Student: How does a nanobody grip a surface where greasy side chains lie among acidic ones? Covering the former should be favorable, but burying a carboxylate without a partner is costly. That is the problem posed by this site on YolD, an uncharacterized SPbeta prophage-derived protein of Bacillus subtilis.

The target is: MLRDRGTIKWTSMMLPEHLTQLKQDLIDVSKIEKPSLDDQQIEEMDILVSEALEFNKELQFKLFHNGFVENVTGRVHYINFEQQKLHVKDQNDNTVYINMNNIIGVTYND

The starting nanobody, numbered sequentially along its chain, is: QVQLVESGGGVVQPGRSLRLSCAASGFTFSPFLMGWYRQAPGKQRELVASIFGIRGYTYYADSVKGRFTISRDNSKNTMYLQMNSLKPEDTAVYYCAKGTLFGGPGEASVWGQGTQVTVSS

Modelled complex:
């Protein structure tokens, strides 16, 4: 893999394991604090889940975990109130266990 | 104003039944998490049963499964707890409450005043 002389010089000074470590360090610096939700947002999420359960609708869950936001898409098939977890069937029919405390957004999957 | 008012408590013998009612004003039950909690003397308040959403998805604590039934009548904006086969350990003040599925752990935003249930010989 050839690059211009400046790029090759930079790349040749960084071993593959150093590049992996640099990437991890950049990820760590990019972490954000957990978004806070107000009461209205929480009630809107309750309503969305209630409607999705009634009409068997697919939801997109926005999750905050370890400083980052990620999305999970699926249908809620069970609510474990004791463990505070949703059991969600994804598009491959795998069960994903979502901690309710990690949920910062819910929308319909259109 | 949002209000919850419990009724139907009393003193009964073991093995008997009671039906608690919770009338709501200022909001509509059907899309929200509604629950019955109880607090025995010297103990923390615990969730007994809840009902969530338009379909009425229900939950029961293990200690009351098969004996208690939560229900609601949306036309009267009233929630019920049918308590069968009562035991002395069911003695507590019973509260109805409006909660949220995604709120803090077991937090309710509106509480009733409570109704005393006493099960004794």
């Amino acid at each position: 893999m050839l690059r211009d002389r400046g790029t090759i010089k930079w790349t040749s000074m960084m071993l593959p394991e150093h590049l992996t470590q640099l990437k991890q360090d950049l990820i760590d610096v990019s972490k954000i604090e957990k978004p806070s939700l107000d009461d209205q947002q929480i009630e809107e999420m309750d309503i969305l889940v209630s409607e999705a359960l009634e009409f068997n609708k697919e939801l997109q869950f926005k999750l905050f975990h370890n400083g980052f936001v990620e999305n999970v898409t699926g249908r809620v098939h069970y609510i474990n109130f004791e463990q505070q977890k949703l059991h969600v069937k994804d598009q491959n029919d795998n069960t994903v266990y979502i901690n309710m405390n990690n949920i910062i957004g819910v929308t319909y999957n259109d | 104003q949002v209000q919850l008012v419990e009724s139907g408590g009393g003193v009964v013998q073991p093995g008997r039944s009671l039906r608690l009612s919770c009338a709501a004003s200022g909001f509509t039950f059907s899309p929200f998490l509604m629950g019955w909690y109880r607090q025995a003397p010297g103990k923390q308040r615990e969730l007994v049963a809840s009902i969530f959403g338009i379909r009425g998805y229900t939950y029961y604590a293990d200690s009351v499964k098969g004996r208690f039934t939560i229900s609601r009548d949306n036309s009267k904006n009233t929630m019920y707890l049918q308590m069968n086969s009562l035991k002395p350990e069911d003695t507590a003040v019973y509260y109805c409450a409006k909660g949220t599925l995604f709120g803090g752990p077991g937090e309710a935003s509106v509480w009733g005043q409570g109704t005393q249930v006493t099960v004794s010989s």

Tutor: All the structures and binding effects here come from computation, not measurement. We compare each mutant with the reference, the best design so far, and carry changes forward only when they improve on it.

Student: With tyrosine in place of Phe32, serine in place of Thr100 and arginine in place of Phe102 in the binder, is the complex more or less stable?

Tutor: About equally stable, by prediction. In CDR3, Arg102 gives up phenylalanine's contact with target Asp46 and Val49 but hydrogen-bonds to the backbone of target Ile103, while Ser100 only grazes target Ile42. In CDR1, Tyr32 adds a hydrogen bond to target Glu43. Gains and losses may cancel.

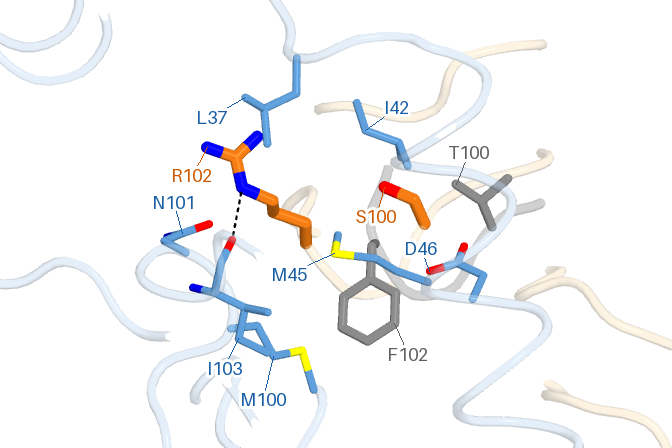
Arginine in place of Phe102 and serine in place of Thr100, old side chains gray and new orange, with target Ile42, Met45 and Ile103 in blue. In every panel, a dashed line is a polar contact in that particular model; some don't hold up in repeat predictions, and the text doesn't count them.

Student: Does a mutant with tryptophan in place of Phe52, asparagine in place of Ile54 and tyrosine in place of Leu101 bind less well?

Tutor: Yes, it is predicted to, and no reliable arrangement emerges. In the reference, binder Phe52 and Leu101 both lie against target Val49 and Ile79. Larger rings may not fit there, though no single change can be blamed.

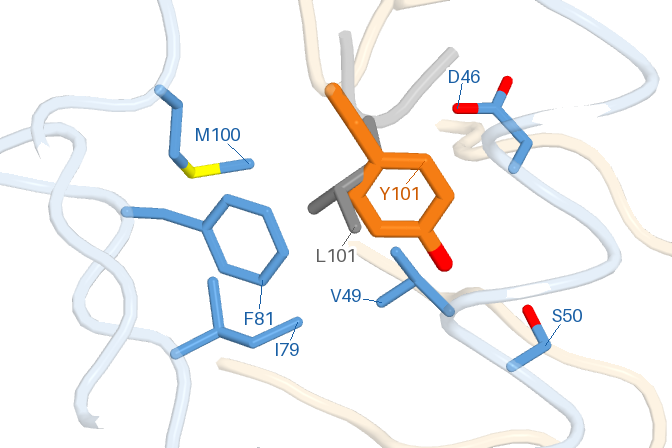
Tyrosine in place of Leu101, with target Val49, Ile79, Phe81 and Met100.

Student: Is arginine in place of Leu101 a step backward?

Tutor: Yes, predicted binding worsens, and the binder's placement becomes uncertain. The leucine sits among target Val49, Ile79, Phe81 and Met100, with its backbone bonded to target Asp46. That oily hollow probably cannot compensate a charge for losing its water.

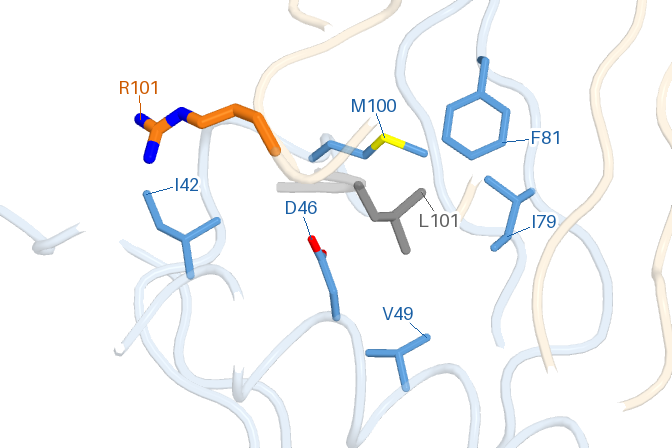
Arginine in place of Leu101, with target Asp46, Val49, Ile79 and Met100.

Student: What happens to stability with tyrosine in place of Lys98 as well as arginine in place of Leu101?

Tutor: It is expected to fall, again without a trustworthy structure. CDR3 gives up both the leucine and the lysine's salt bridge to target Glu43.

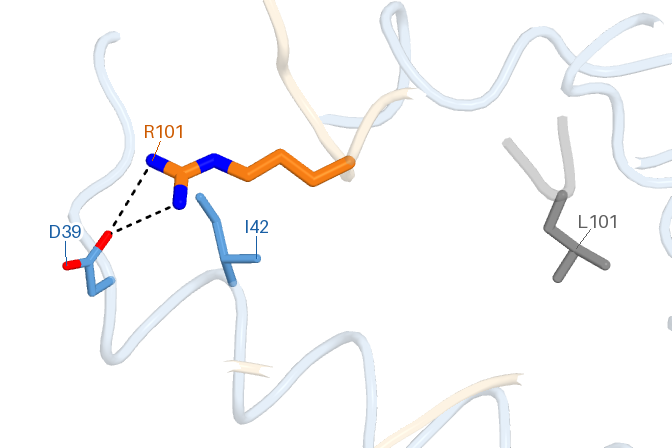
Arginine in place of Leu101, with the old binder laid onto the new pose, and target Asp39 and Ile42.

Student: Does arginine in place of Gly103 weaken binding?

Tutor: No, predicted binding is slightly better, and this becomes the reference. The glycine hardly reaches target Ile42, whereas arginine rests against it and forms a salt bridge with target Asp39. Here the charge has a partner.

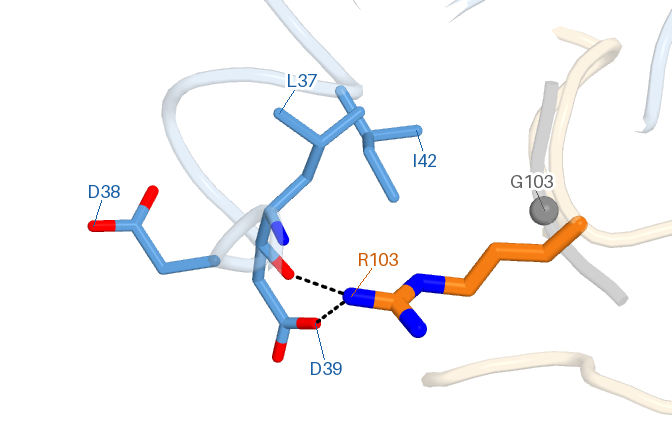
Arginine in place of Gly103, with target Asp39 and Ile42.

Student: Are glutamine in place of Phe52 and arginine in place of Glu107 a setback?

Tutor: Yes, computed binding worsens, with no dependable pose. Binder Glu107 has no lasting target contact, but Phe52 in CDR2 covers a patch including target Val49, Leu53 and Ile79. Losing that ring is the likelier cause.

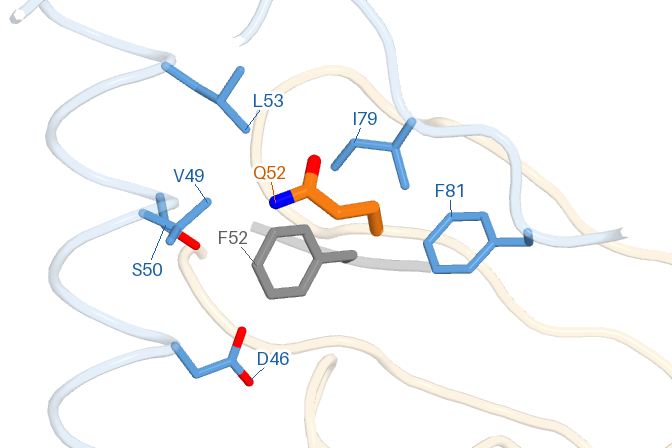
Glutamine in place of Phe52, with target Val49, Leu53 and Ile79.

Student: With glycine in place of Arg103 and serine in place of Gly104, is the complex more or less stable?

Tutor: About equally stable in the model. The bridge to target Asp39 goes, and Ser104 finds no steady partner. Elsewhere, binder Arg55 pairs with target Glu54 and binder Tyr59 bonds to target Glu82, which may compensate. The reference keeps Arg103.

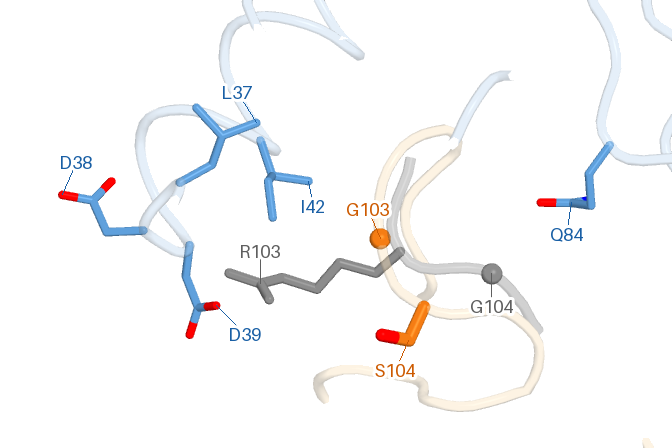
Glycine in place of Arg103 and serine in place of Gly104, with target Asp39, Ile42 and Gln84.

Student: Does the mutant with alanine in place of Phe32 and asparagine in place of Leu33 bind less well?

Tutor: No, about as well, by prediction. Alanine loses the ring's contacts with target Glu43 and Ile47, while asparagine hydrogen-bonds to target Asp46. The binder also shifts, bringing its framework Leu47 against target Phe81, so this is more than a local trade.

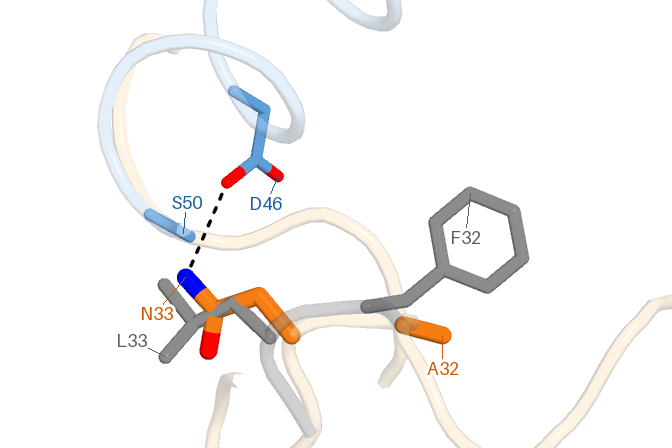
Alanine in place of Phe32 and asparagine in place of Leu33, with the old binder laid onto the new pose, and target Asp46 and Ser50.

Student: Are tyrosine in place of Thr100 and tryptophan in place of Phe102 a step backward?

Tutor: Yes, modelled binding worsens. Tyrosine newly reaches target Asp39 and tryptophan target Val106, but binder positions 52 and 102 both lose contact with target Asp46. The added bulk may disturb the fit.

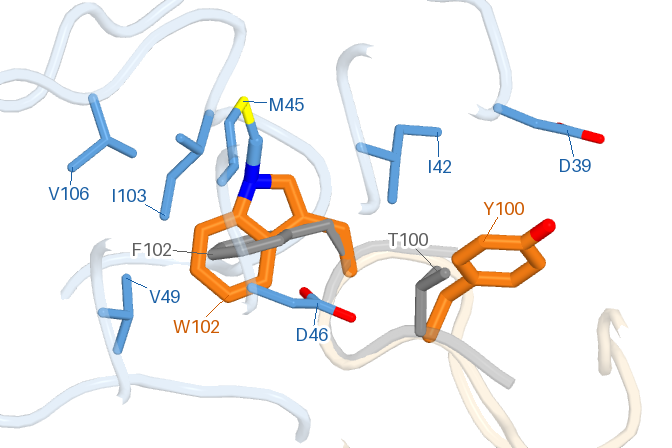
Tyrosine in place of Thr100 and tryptophan in place of Phe102, with target Asp39, Ile42, Met45 and Val106.

Student: How stable is the complex with arginine in place of Ile54 and valine in place of Tyr57?

Tutor: More stable, by prediction, so both CDR2 changes enter the reference. Arg54 keeps the backbone hydrogen bond to target Ser50 and adds a salt bridge to target Glu51. Val57 lets go of target Leu53 but stays against target Phe81. Either change could be responsible.

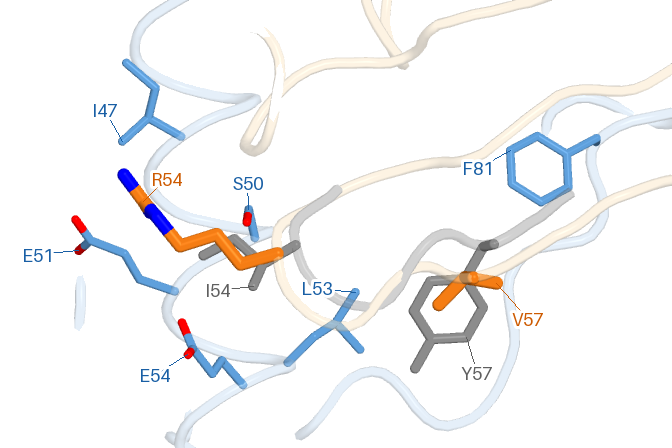
Arginine in place of Ile54 and valine in place of Tyr57, with target Ser50, Glu51 and Phe81.

Student: Do tryptophan in place of Leu33 and leucine in place of Gly104 weaken binding?

Tutor: Yes, they are expected to. Leu104 gains contact with target Phe81 and a backbone hydrogen bond to target Gln84. However, Trp33 only brushes Phe81, and binder Phe52 loses touch with it, so the new contacts may displace better ones.

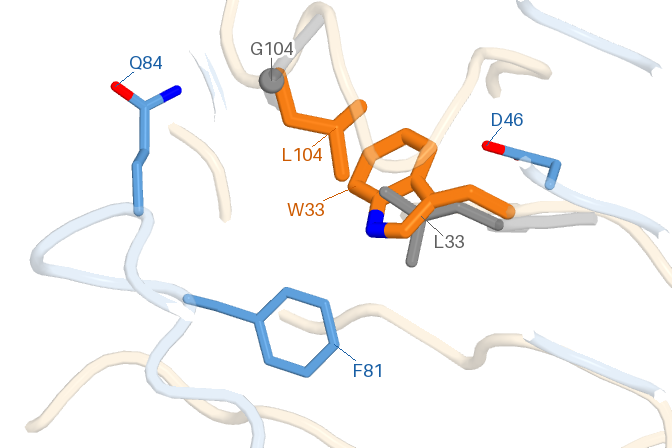
Tryptophan in place of Leu33 and leucine in place of Gly104, with target Asp46, Phe81 and Gln84.

Student: Is it a step backward to put isoleucine in place of Arg54, serine in place of Thr100 and leucine in place of Arg103?

Tutor: No, it is a large predicted step forward, and the new reference. Ser100 hydrogen-bonds to target Asp46, which threonine merely rests against, and binder Phe102 now reaches target Val106. Yet the salt bridges to target Glu51 and Asp39 both vanish. Satisfying Asp46 beside the hydrophobic patch may matter more, but serine is not tested alone, and the earlier mutant containing it shows no net gain.

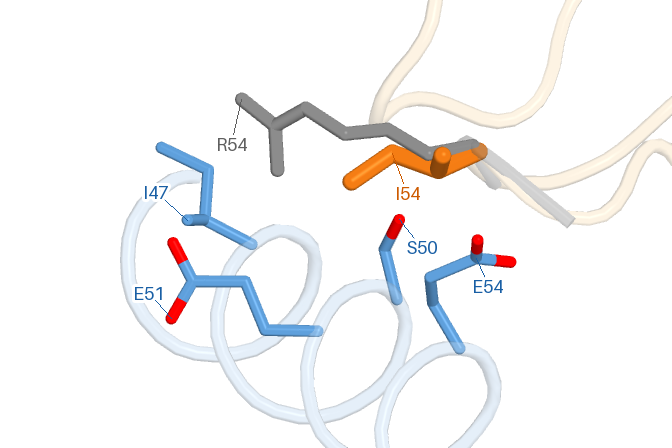
Isoleucine in place of Arg54, with target Ser50, Glu51 and Glu54.

Student: With isoleucine in place of Arg55 and tryptophan in place of Phe102, does stability rise or fall?

Tutor: It falls in the model. Ile55 trades a hydrogen bond to the backbone of target Leu53 for nonpolar contact. Trp102 bonds to target Asp46 and the backbone of target Ile42, but binder Leu101 parts from target Ile79 and Phe81. The larger ring may unseat its neighbor.

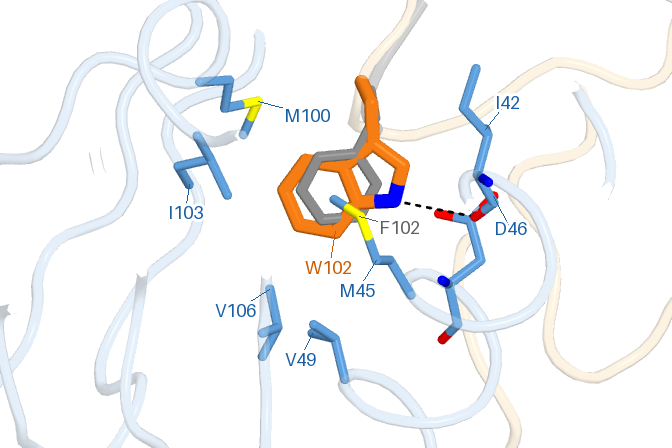
Tryptophan in place of Phe102, with target Ile42, Met45, Asp46 and Val49.

Student: Does a mutant with tyrosine in place of Phe52 and glycine in place of both Arg55 and Leu103 bind less well?

Tutor: Yes, predicted binding is weaker. Tyr52 adds hydrogen bonds to the target helix at Asp46 and Ser50, but Gly55 loses the bond to target Leu53, and Gly103 offers almost no contact. Binder Leu101 also slips from target Val49 and Phe81, a loss the new bonds may not repay.

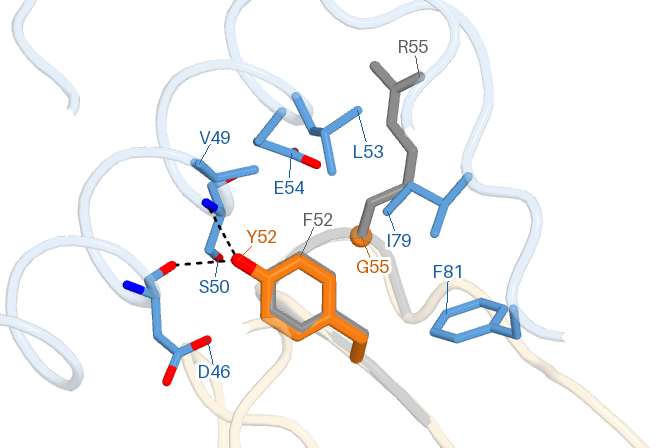
Tyrosine in place of Phe52 and glycine in place of Arg55, with target Asp46, Ser50 and Leu53.

Student: Do serine in place of Lys98 and histidine in place of Pro105 set the binder back?

Tutor: Yes, computed binding is far worse. Serine loses the salt bridge to target Glu43. His105 leaves target Gln84 for Glu82 and the backbone of Phe81. Both the missing charge pair and the loss of proline's rigidity in CDR3 could contribute.

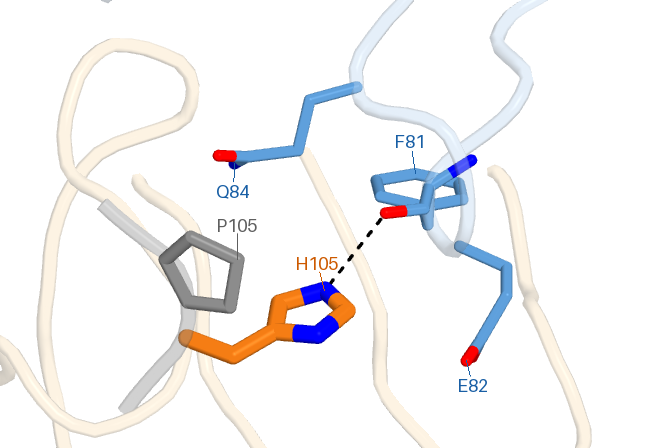
Histidine in place of Pro105, with target Phe81, Glu82 and Gln84.

Student: Is the complex more or less stable with isoleucine in place of Leu101 and asparagine in place of Pro105?

Tutor: Less stable, by prediction. Isoleucine holds on to target Asp46 and Val49 but loses Ile79, Phe81 and Met100, while Asn105 only skims target Gln84. Isoleucine branches closer to the backbone than leucine, so shape may count as well as greasiness, though the proline change clouds this.

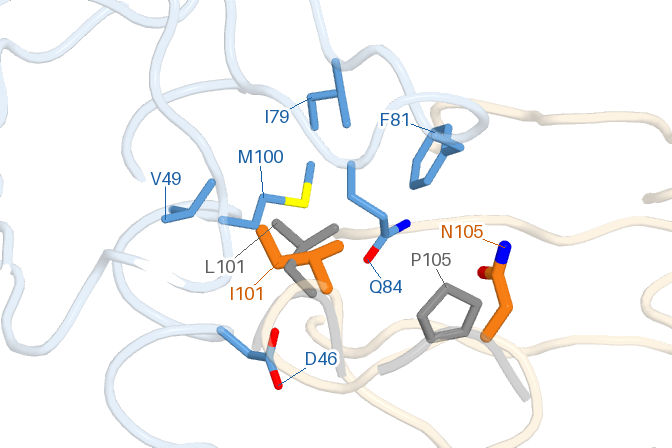
Isoleucine in place of Leu101 and asparagine in place of Pro105, with target Val49, Ile79, Phe81 and Gln84.

Student: Is binding weaker with glutamine in place of Gly53 and methionine in place of Leu103?

Tutor: Yes, in the model. Gln53 hydrogen-bonds to target Ser50, and Met103 settles against target Ile42. But binder Ile54 loses its backbone bond to Ser50, and binder Arg55 its bond to target Leu53. Glycine may be what lets CDR2 lie close to the helix.

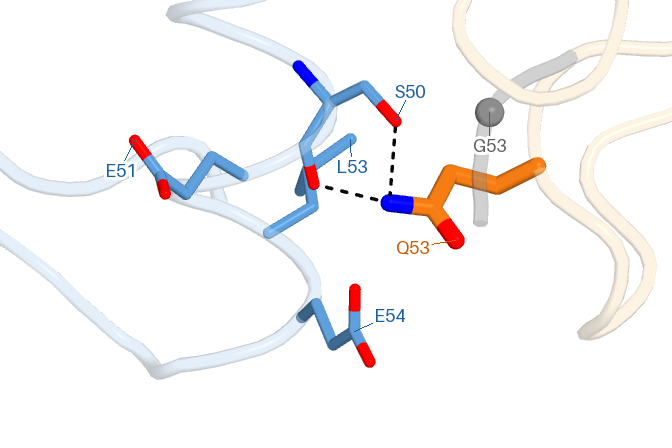
Glutamine in place of Gly53, with target Ser50, Leu53 and Glu54.

Student: Are leucine in place of Phe29 and arginine in place of Leu103 a step backward?

Tutor: No, a slight predicted step forward, and both are kept. Neither residue at binder position 29 has a steady target contact. Arg103 regains the bridge to target Asp39 and the contact with Ile42, echoing its earlier small benefit.

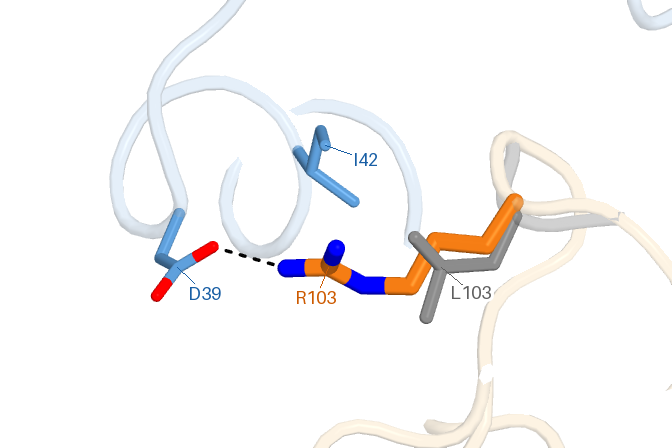
Arginine in place of Leu103, with target Asp39 and Ile42.

Student: Which design is best overall?

Tutor: That latest mutant: QVQLVESGGGVVQPGRSLRLSCAASGFTLSPFLMGWYRQAPGKQRELVASIFGIRGVTYYADSVKGRFTISRDNSKNTMYLQMNSLKPEDTAVYYCAKGSLFRGPGEASVWGQGTQVTVSS

It carries leucine in place of Phe29, valine in place of Tyr57, serine in place of Thr100 and arginine in place of Gly103. It is predicted to bind far better than the start, with a confidently modelled interface.

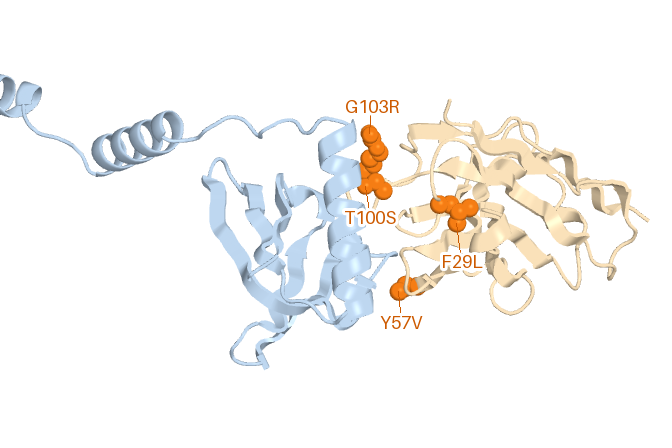
The final complex, target pale blue and binder pale orange, with side chains that differ from the start as orange spheres.

Student: So what does this target want from a binder?

Tutor: The predictions favor a closely fitted hydrophobic center: binder Phe52 over target Val49, Leu53 and Ile79, binder Leu101 reaching target Phe81 and Met100, and binder Phe102 against target Met45, Ile103 and Val106. Around it, they favor partners for the target's acids, with Lys98 for Glu43, a small hydroxyl at position 100 for Asp46 and, more modestly, Arg103 for Asp39. The best design also keeps its Gly53 and Pro105, with the backbone of its Ile54 bonded to target Ser50.

They disfavor arginine at binder position 101. With less certainty, since these changes come in combinations, they also disfavor tryptophan at 102, replacing Phe52 or Lys98, and bulk that gains contacts by dislodging its neighbors.